The target is the Transposase IS200-like domain-containing protein from Candidatus Firestonebacteria.

Target sequence: MPRTARLVDVNMPYHICQRGNCKQTIFNDNNDREYYLELLKDMALRYEMSILAYCLMKNHVHLIVIPRNDRSLSMSFRGVNGTYGFYFNRKYGKSGHVWGDRYFSKSLDSKHLAIAVRYVERNPVRAGLVKKSDDWKWSSARGHLKQENNIIISDDFFKYTEISKRQWKEYLTRTEYNNELNIMRKK

Starting binder sequence: QDEFKEVVKDFLDYNKDVTAKEFKKYVENQIYDFFNYDGRGFDFLTPEEIKKLIKELFELYKKFKKSQQ

Predicted structure:
């Protein structure tokens, strides 16, 4: 019986959310986050997936990415999730499944891309973990605000939107409108 | 499938010291996650296809360990 892969709009941005199985914590310390990010960078490079934005939360990950071919999403995330799951289980003496449900959005147009990147980078503020997005070390916010040389971001989302780098700090501090939140929270 | 083998090769490069016992657990989890790809990227394997895939992945593992000398 033939197998079919999910159709992917190549060269279009996607919002990905990947959660721990049964809402489990997937990052216990900063070394776990560093290992995940390095692995993500390596697999994204290998399987031709550009990274526009990210945020690592305690029990889930948000990513904004561009697949450059029709297998980029599946291969990148199979590579990352499989190897990270093995690392996590070995380090913490576990043997179960680390990852739960994985969500791919529909492809994002120019308007929705800016909303999505802001949503991703404001997640720690909405969760009450920090007061400002750039106070969270484990997101792309500091890279986009030019506060660090970020080696994880591999393409410039500003090229695909009307929002400039100068405007981004203000956009990150503005509270989202309800319609913007509803767009991202539908899954 | 060949895509699975590609991912497994990357895993082995990341985990050169992996034991056969550990590799078995990794493969089982990879196959399970593959089946639980909940309608977003859809691949089904029959039990026979799973058995064949497992056999092929262990041949990859053996070749990898042999090449490490």
């Amino acid at each position: 019986m033939p197998r079919t892969a999910r159709l992917v709009d190549v060269n279009m941005p996607y919002h990905i959310c990947q959660r721990g199985n049964c809402k489990q914590t997937i990052f216990n310390d900063n070394n776990d986050r560093e290992y995940y990010l390095e692995l993500l960078k390596d697999m994204a490079l290998r399987y031709e997936m550009s990274i526009l934005a990210y945020c690592l939360m305690k029990n889930h990950v948000h990513l904004i990415v561009i697949p450059r071919n029709d297998r980029s999403l599946s291969m990148s995330f199979r590579g990352v999730n499989g190897t990270y799951g093995f690392y996590f289980n070995r380090k913490y003496g576990k043997s179960g499944h680390v990852w739960g449900d994985r969500y791919f959005s529909k492809s994002l147009d120019s308007k929705h891309l800016a909303i999505a990147v802001r949503y991703v980078e404001r997640n720690p503020v909405r969760a009450g973990l920090v007061k400002k997005s750039d106070d969270w070390k484990w997101s792309s916010a500091r890279g986009h605000l030019k506060q660090e040389n970020n080696i994880i971001i591999s393409d410039d989302f500003f090229k695909y939107t009307e929002i400039s780098k100068r405007q981004w700090k203000e956009y990150l501090t503005r509270t989202e409108y309800n319609n913007e939140l509803n767009i991202m929270r539908k899954k | 499938q060949d895509e699975f083998k590609e991912v497994v090769k990357d895993f082995l490069d990341y985990n050169k010291d992996v034991t056969a016992k550990e590799f078995k657990k990794y493969v089982e989890n990879q196959i399970y996650d593959f089946f639980n790809y909940d309608g977003r990227g859809f691949d089904f394997l029959t039990p026979e296809e799973i058995k064949k895939l497992i056999k092929e992945l262990f041949e990859l593992y053996k070749k990898f360990k042999k090449s490490q000398q």

None of these binders has been made or tested, and every structure and binding effect is a prediction.

The first trial combines p.Tyr14Lys and p.Leu45Arg, and the binder's predicted hold on the target is about unchanged. In the binder's first helix, Tyr14 lies against target Leu39, Met43 and Thr83 and hydrogen-bonds to Asp42. Lysine keeps Leu39 and forms a salt bridge with Asp42, but leaves Met43 and Thr83 and approaches the like-charged Arg46, so gains and losses may cancel as the pose shifts. Loop position 45 only grazes target Arg3 either way. The starting design remains the baseline.

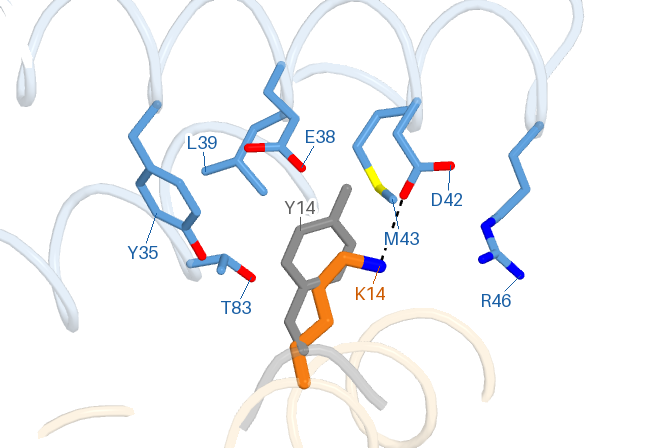
The p.Tyr14Lys swap near target Leu39, Asp42, Met43 and Arg46, with the old side chain gray, the new one orange and target residues blue. Throughout, dashed lines are the polar contacts of just the one model drawn; the text goes by what most predictions agree on, which may be fewer bonds.

The pair p.Asp10Glu and p.Glu22Met is predicted to make the binder bind far worse. Binder Asp10 normally pairs with target Arg46 and hydrogen-bonds to Tyr47, while Glu22, in the second helix, pairs with Arg90. The variant has no reliable pose, so either the longer acid or the lost charge could be responsible.

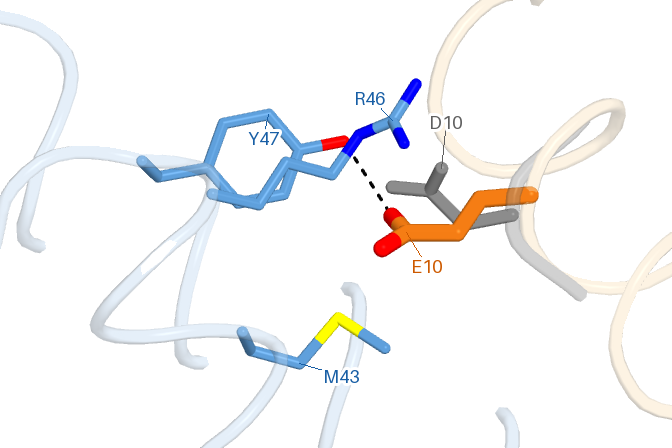
The p.Asp10Glu swap with target Met43, Arg46 and Tyr47.

Next to the baseline, the variant with p.Asp17His and p.Glu22Arg is expected to bind far worse. Both original acids form salt bridges with target Arg90. Removing them and adding a positive charge plausibly turns attraction into repulsion, though the pose is too uncertain to show it.

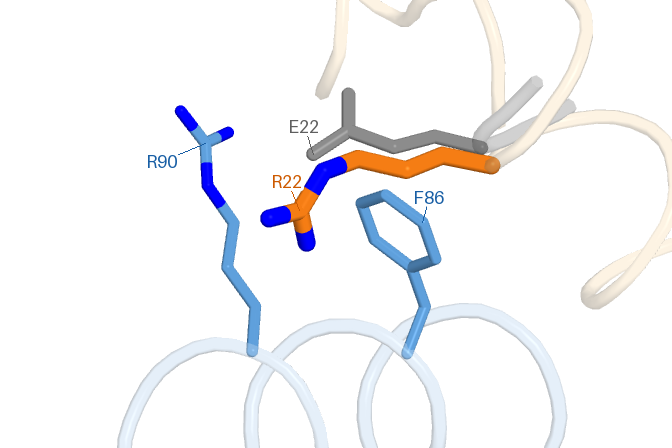
The p.Glu22Arg swap with target Phe86 and Arg90.

With p.Asp38Glu alone, the modelled grip tightens. Aspartate, in the binder's second helix, only skims target Asp101 and Arg102. Glutamate is one methylene longer and forms a salt bridge with Arg78, while binder Tyr37 gains hydrogen bonds to the backbone of target Trp99 and Gly100. Extra reach probably explains the gain, and this variant becomes the baseline.

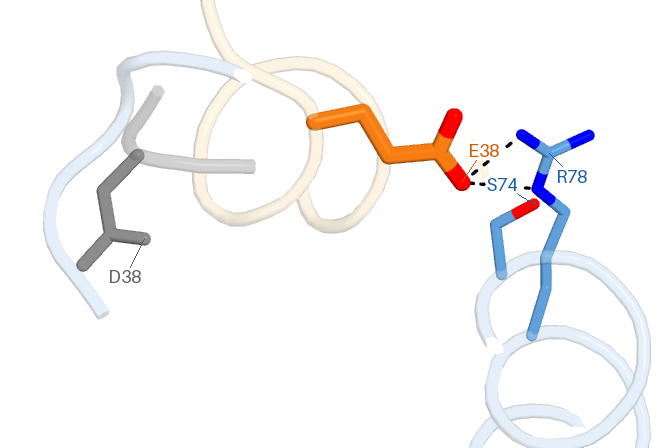
The p.Asp38Glu swap with target Ser74 and Arg78, the old binder overlaid on the new pose.

Compared with this baseline, the binder carrying p.Glu6Arg, p.Tyr14Phe, p.Glu22Met and p.Asn29Leu shows a large loss of predicted affinity. Each swap removes a polar link: the salt bridges from Glu6 to target Arg71 and from Glu22 to Arg90, and the hydrogen bonds from Tyr14 to Asp42 and from Asn29 to His97. All the new side chains still touch the target, which suggests that packing cannot replace these links taken together.

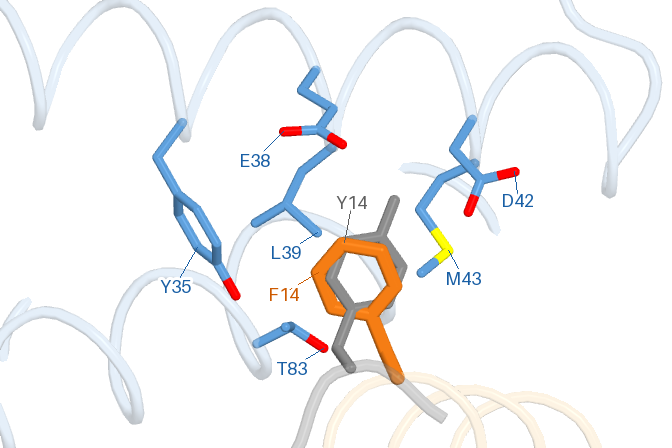
The p.Tyr14Phe swap with target Tyr35, Leu39, Asp42 and Thr83.

In the variant with p.Phe34Tyr and p.Tyr37Phe, the computed hold is stronger. Binder position 34 eases away from target Arg78. Phe37 gives up the tyrosine's backbone hydrogen bonds and instead rests against target Trp99, Gly100 and Arg102. That loop may suit a nonpolar neighbour, but neither swap is isolated. Both enter the baseline.

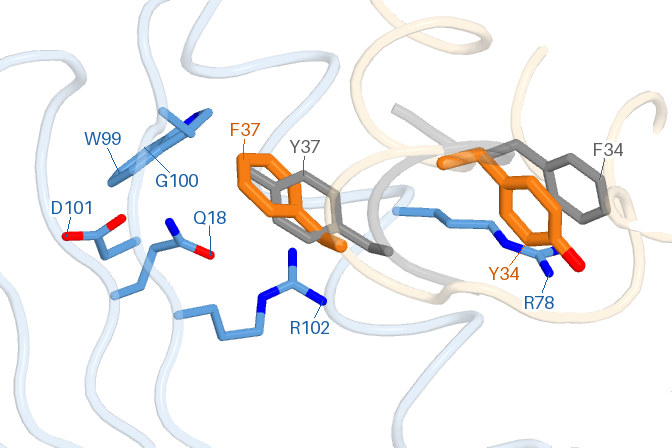
The p.Tyr37Phe and p.Phe34Tyr swaps with target Arg78, Trp99, Gly100 and Arg102.

Together, p.Asn15Val, p.Phe37Leu, p.Arg40Asp and p.Phe44Arg make the binder bind far worse in prediction. In the baseline, Asn15 touches target Phe86, Phe37 the Trp99 loop and Phe44 Pro2, while Arg40 has no lasting partner. No dependable pose emerges, so the loss cannot be traced to one swap.

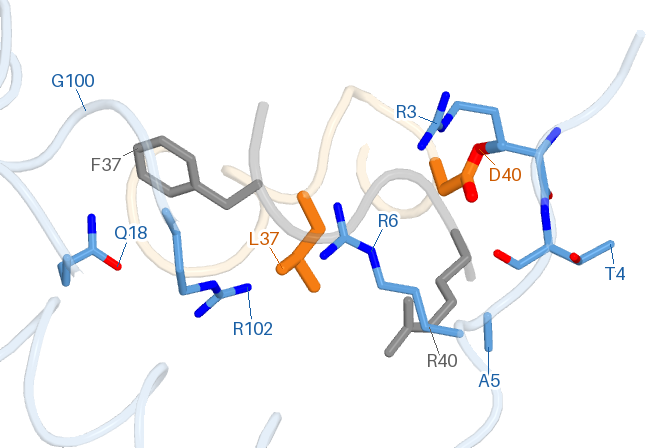
The p.Phe37Leu and p.Arg40Asp swaps with target Arg3, Arg6, Gly100 and Arg102.

Set beside the baseline, the variant with p.Glu3Tyr and p.Tyr32Asn is predicted to bind worse. In the first helix, Tyr3 lies along target Arg71 and Met75 but cannot keep glutamate's salt bridge with Arg78. The pose shifts, and binder Glu6 loses its bridge to Arg71. Asn32 still meets target His97, so the lost charge pairs seem the likelier cause.

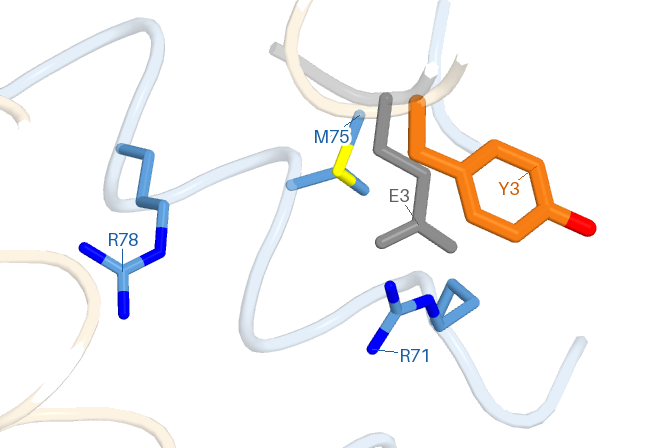
The p.Glu3Tyr swap with target Arg71, Met75 and Arg78.

With p.Glu22Val, p.Tyr32Leu, p.Phe37Met and p.Asp43Pro, the predicted grip loosens sharply. The swaps remove the acid facing target Arg90 and the rings beside His97 and Trp99, and put a rigid proline in a binder loop near target Arg3. Any could matter, as the binder's placement is unresolved.

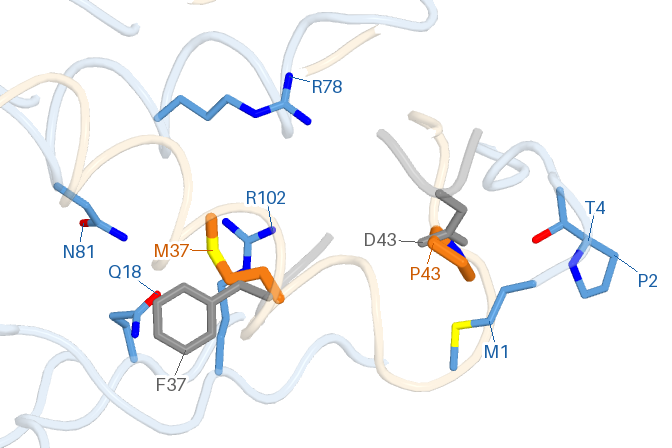
The p.Phe37Met and p.Asp43Pro swaps with target Pro2, Gln18, Arg78 and Arg102.

Relative to the baseline, the binder carrying p.Glu22Gln and p.Asn29Asp shows a loss of computed affinity. Asp29 retains the hydrogen bond to target His97. Gln22 stays against Phe86 but, being neutral, loses the Arg90 salt bridge, and binder Gln30 lets go of the Arg78 backbone. The result fits a need for charge at position 22, without isolating it.

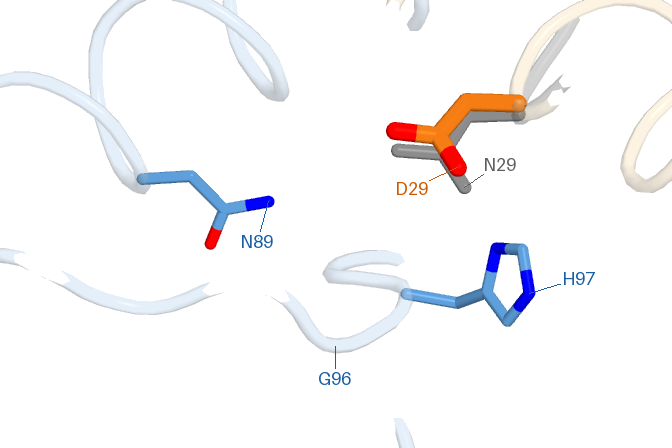
The p.Asn29Asp swap with target Asn89, Gly96 and His97.

When p.Glu3Tyr is made alone, the modelled hold is weaker. The tyrosine hydrogen-bonds to target Arg71 and touches Met75, yet its position's salt bridge with Arg78 is gone, as is the one from binder Glu6 to Arg71. An acid appears to serve these arginines better than a neutral ring.

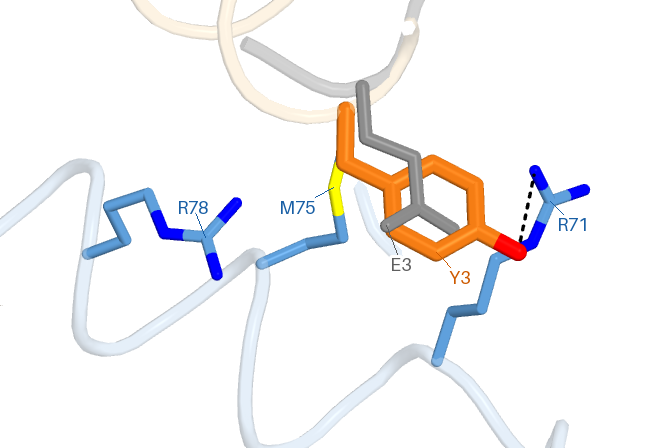
The p.Glu3Tyr swap on its own, with target Arg71, Met75 and Arg78.

The swap p.Tyr34Gln is expected to make the binder bind worse. Glutamine hydrogen-bonds to target Arg78, which the tyrosine only brushes. However, binder Gln30 loses its bond to the Arg78 backbone, and Phe37 leaves target Trp99 and Gly100. The ring may matter chiefly by positioning its neighbours.

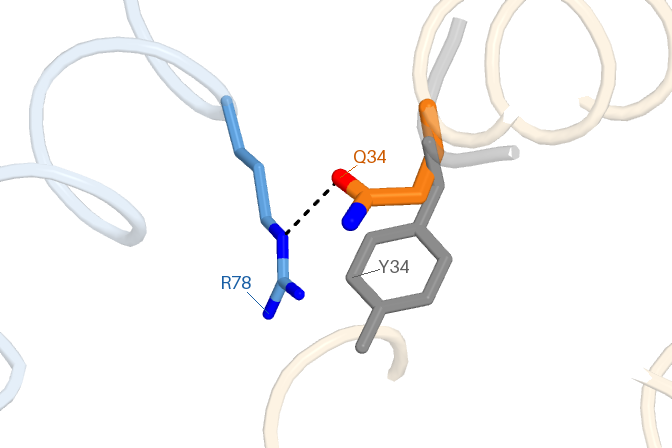
The p.Tyr34Gln swap with target Arg78.

Against the baseline, the p.Arg40Asp variant is predicted to bind worse. Arg40, in a binder loop, has no persistent target contact, and aspartate merely grazes target Arg6. The contacts do not explain the loss, but an added acid is evidently not always useful near this arginine-rich surface.

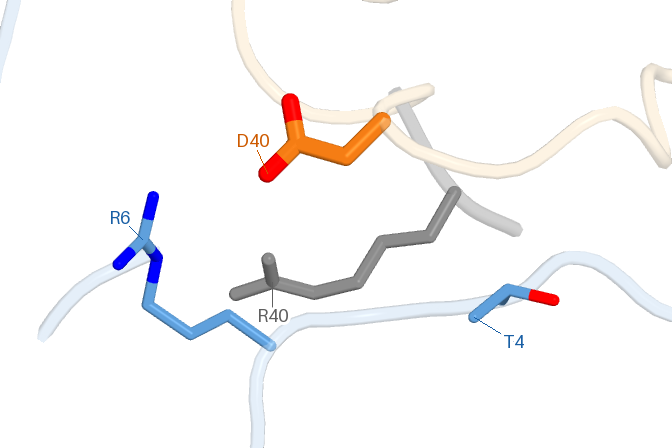
The p.Arg40Asp swap with target Thr4 and Arg6, the old binder overlaid on the new pose.

The computed grip of the p.Glu38Ile variant loosens. Isoleucine touches target Ser74 but forfeits the salt bridge and packing with Arg78, and binder Phe37 trades Trp99 and Gly100 for Phe104. Since the shorter aspartate also trails glutamate, this position seems to need both charge and length.

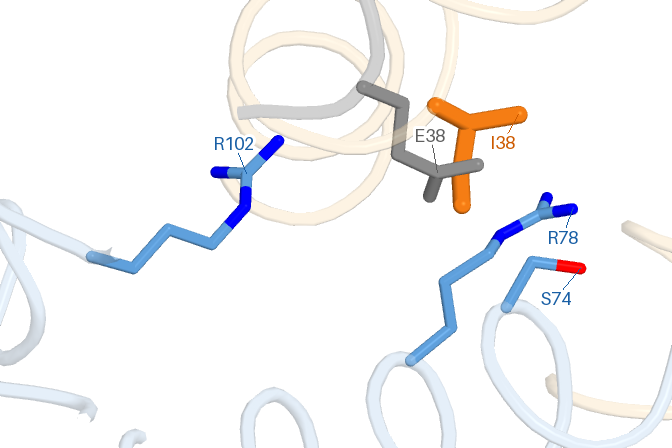
The p.Glu38Ile swap with target Ser74, Arg78 and Arg102.

In comparison to the baseline, the binder carrying p.Glu3Asp, p.Gln30Asn, p.Phe37Leu and p.Arg40Asp shows a steep drop in predicted affinity. Asp3 pairs with target Arg71 instead of Arg78, and Asp40 pairs with Arg102. The shorter Asn30 misses the Arg78 backbone, Leu37 hardly reaches the target, and binder Asn29 and Tyr32 both lose His97. The second helix appears to lose its seating despite the new salt bridges.

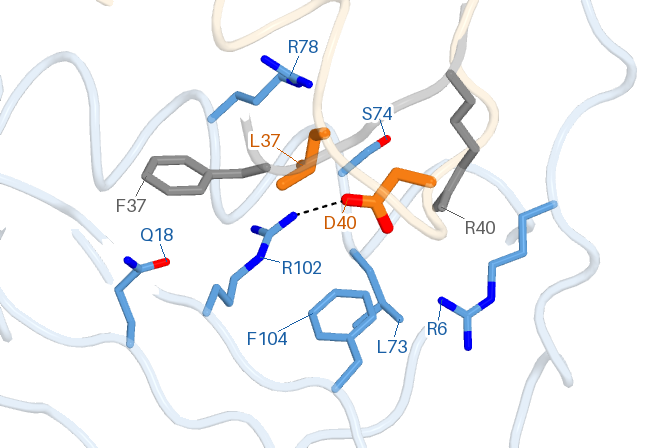
The p.Phe37Leu and p.Arg40Asp swaps with target Arg6, Arg78, Arg102 and Phe104.

In the variant with p.Gln1Met, p.Glu3Asp, p.Phe37Leu and p.Phe58Trp, the predicted hold is stronger. Asp3 again pairs with target Arg71. Leu37 now nestles against Trp99, Gly100 and Tyr103 and forms a backbone-to-backbone hydrogen bond with Tyr103, perhaps because a smaller side chain lets the chains approach. Binder Lys25 also bonds to the backbone of target Ser95. Met1 and Trp58 make no lasting target contact, and no single swap can take the credit.

Asp3 and Leu37 also occur in the previous trial, so their setting matters, and keeping Gln30 and Arg40 may be the difference. All four swaps enter the baseline.

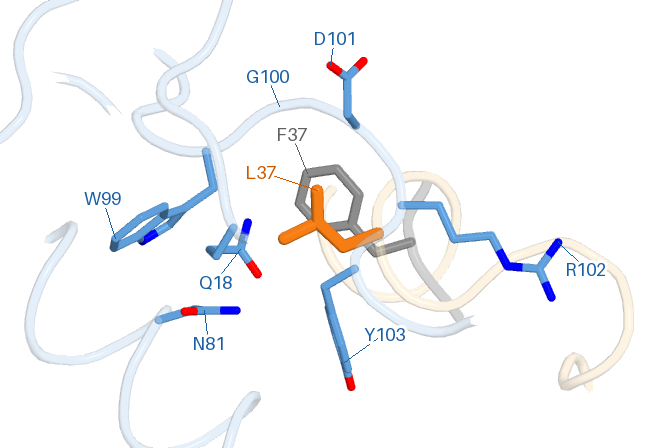
The p.Phe37Leu swap with target Trp99, Gly100, Arg102 and Tyr103.

The pair p.Tyr34Leu and p.Thr46Ile makes the binder bind worse, by prediction. Tyr34 now lies against target Arg78, whereas leucine scarcely reaches it, and binder Phe4 loses Arg78 too. Loop position 46 gives up only a faint contact with target Arg3. As with glutamine, losing the ring at position 34 is a plausible cause.

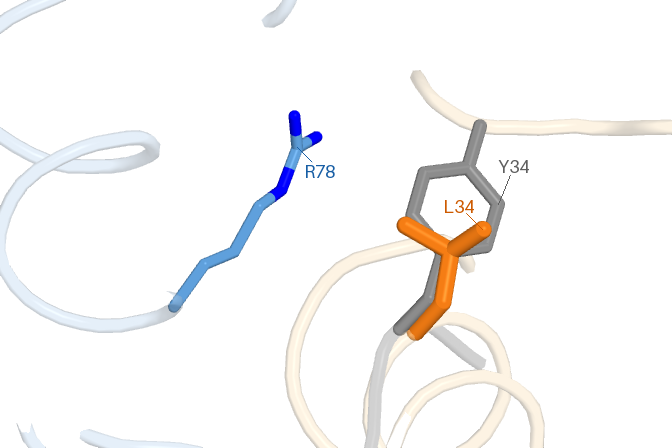
The p.Tyr34Leu swap with target Arg78.

Next to the baseline, the variant with p.Gln30Arg and p.Leu45Asn is expected to bind far worse. Arg30 touches target Gly82 but loses the hydrogen bond to the Arg78 backbone, and binder Phe4 again leaves Arg78. Position 45 stays marginal, so suspicion falls on the bulky positive side chain at position 30, though it is not tried alone.

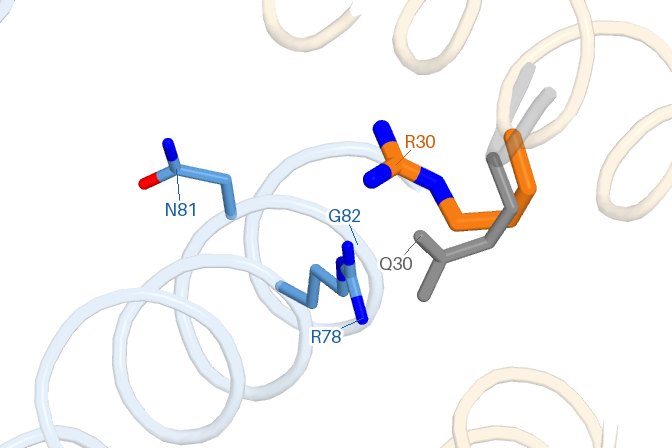
The p.Gln30Arg swap with target Arg78, Asn81 and Gly82.

The best design overall comes from the sixteenth trial and is predicted to bind far better than the start. It carries p.Gln1Met, p.Glu3Asp, p.Phe34Tyr, p.Tyr37Leu, p.Asp38Glu and p.Phe58Trp.

Final binder sequence: MDDFKEVVKDFLDYNKDVTAKEFKKYVENQIYDYFNLEGRGFDFLTPEEIKKLIKELWELYKKFKKSQQ

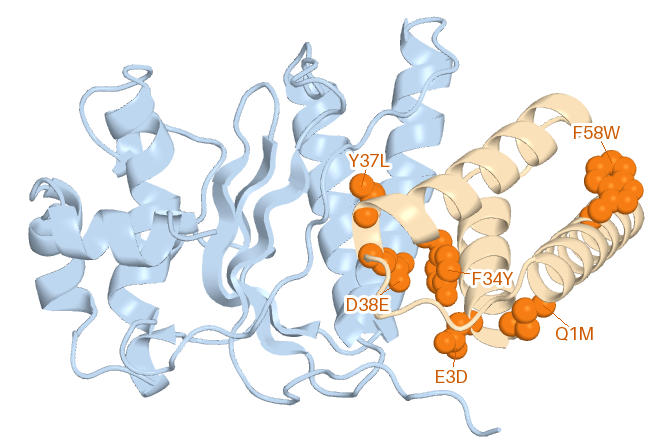
The final complex, with the target pale blue, the binder pale orange and the side chains that differ from the start shown as orange spheres.

For this target, the predictions favor acids placed to meet its arginines: binder Asp3 and Glu6 at Arg71, Glu6 and Asp10 at Arg46, Asp17 and Glu22 at Arg90, and the long Glu38 at Arg78 and Arg6. Single swaps support the acids at positions 3 and 38, while the evidence for Glu22 is consistent but comes from combinations.

Between these charges, the favored design sets binder Val7 against target Met75, Phe11, Val18 and Tyr26 against Phe86, and Tyr14 against Leu39. It keeps a ring at position 34 beside target Arg78, a nonpolar residue at position 37 against the Trp99 to Tyr103 loop, and hydrogen bonds from Gln30 to the Arg78 backbone and from Asn29 to His97.

The predictions argue against neutralizing or reversing the paired acids, replacing Gln30 with asparagine or arginine, removing the ring at position 34, and putting aspartate at position 40. They also caution against a new contact that comes at the expense of its neighbours' established ones.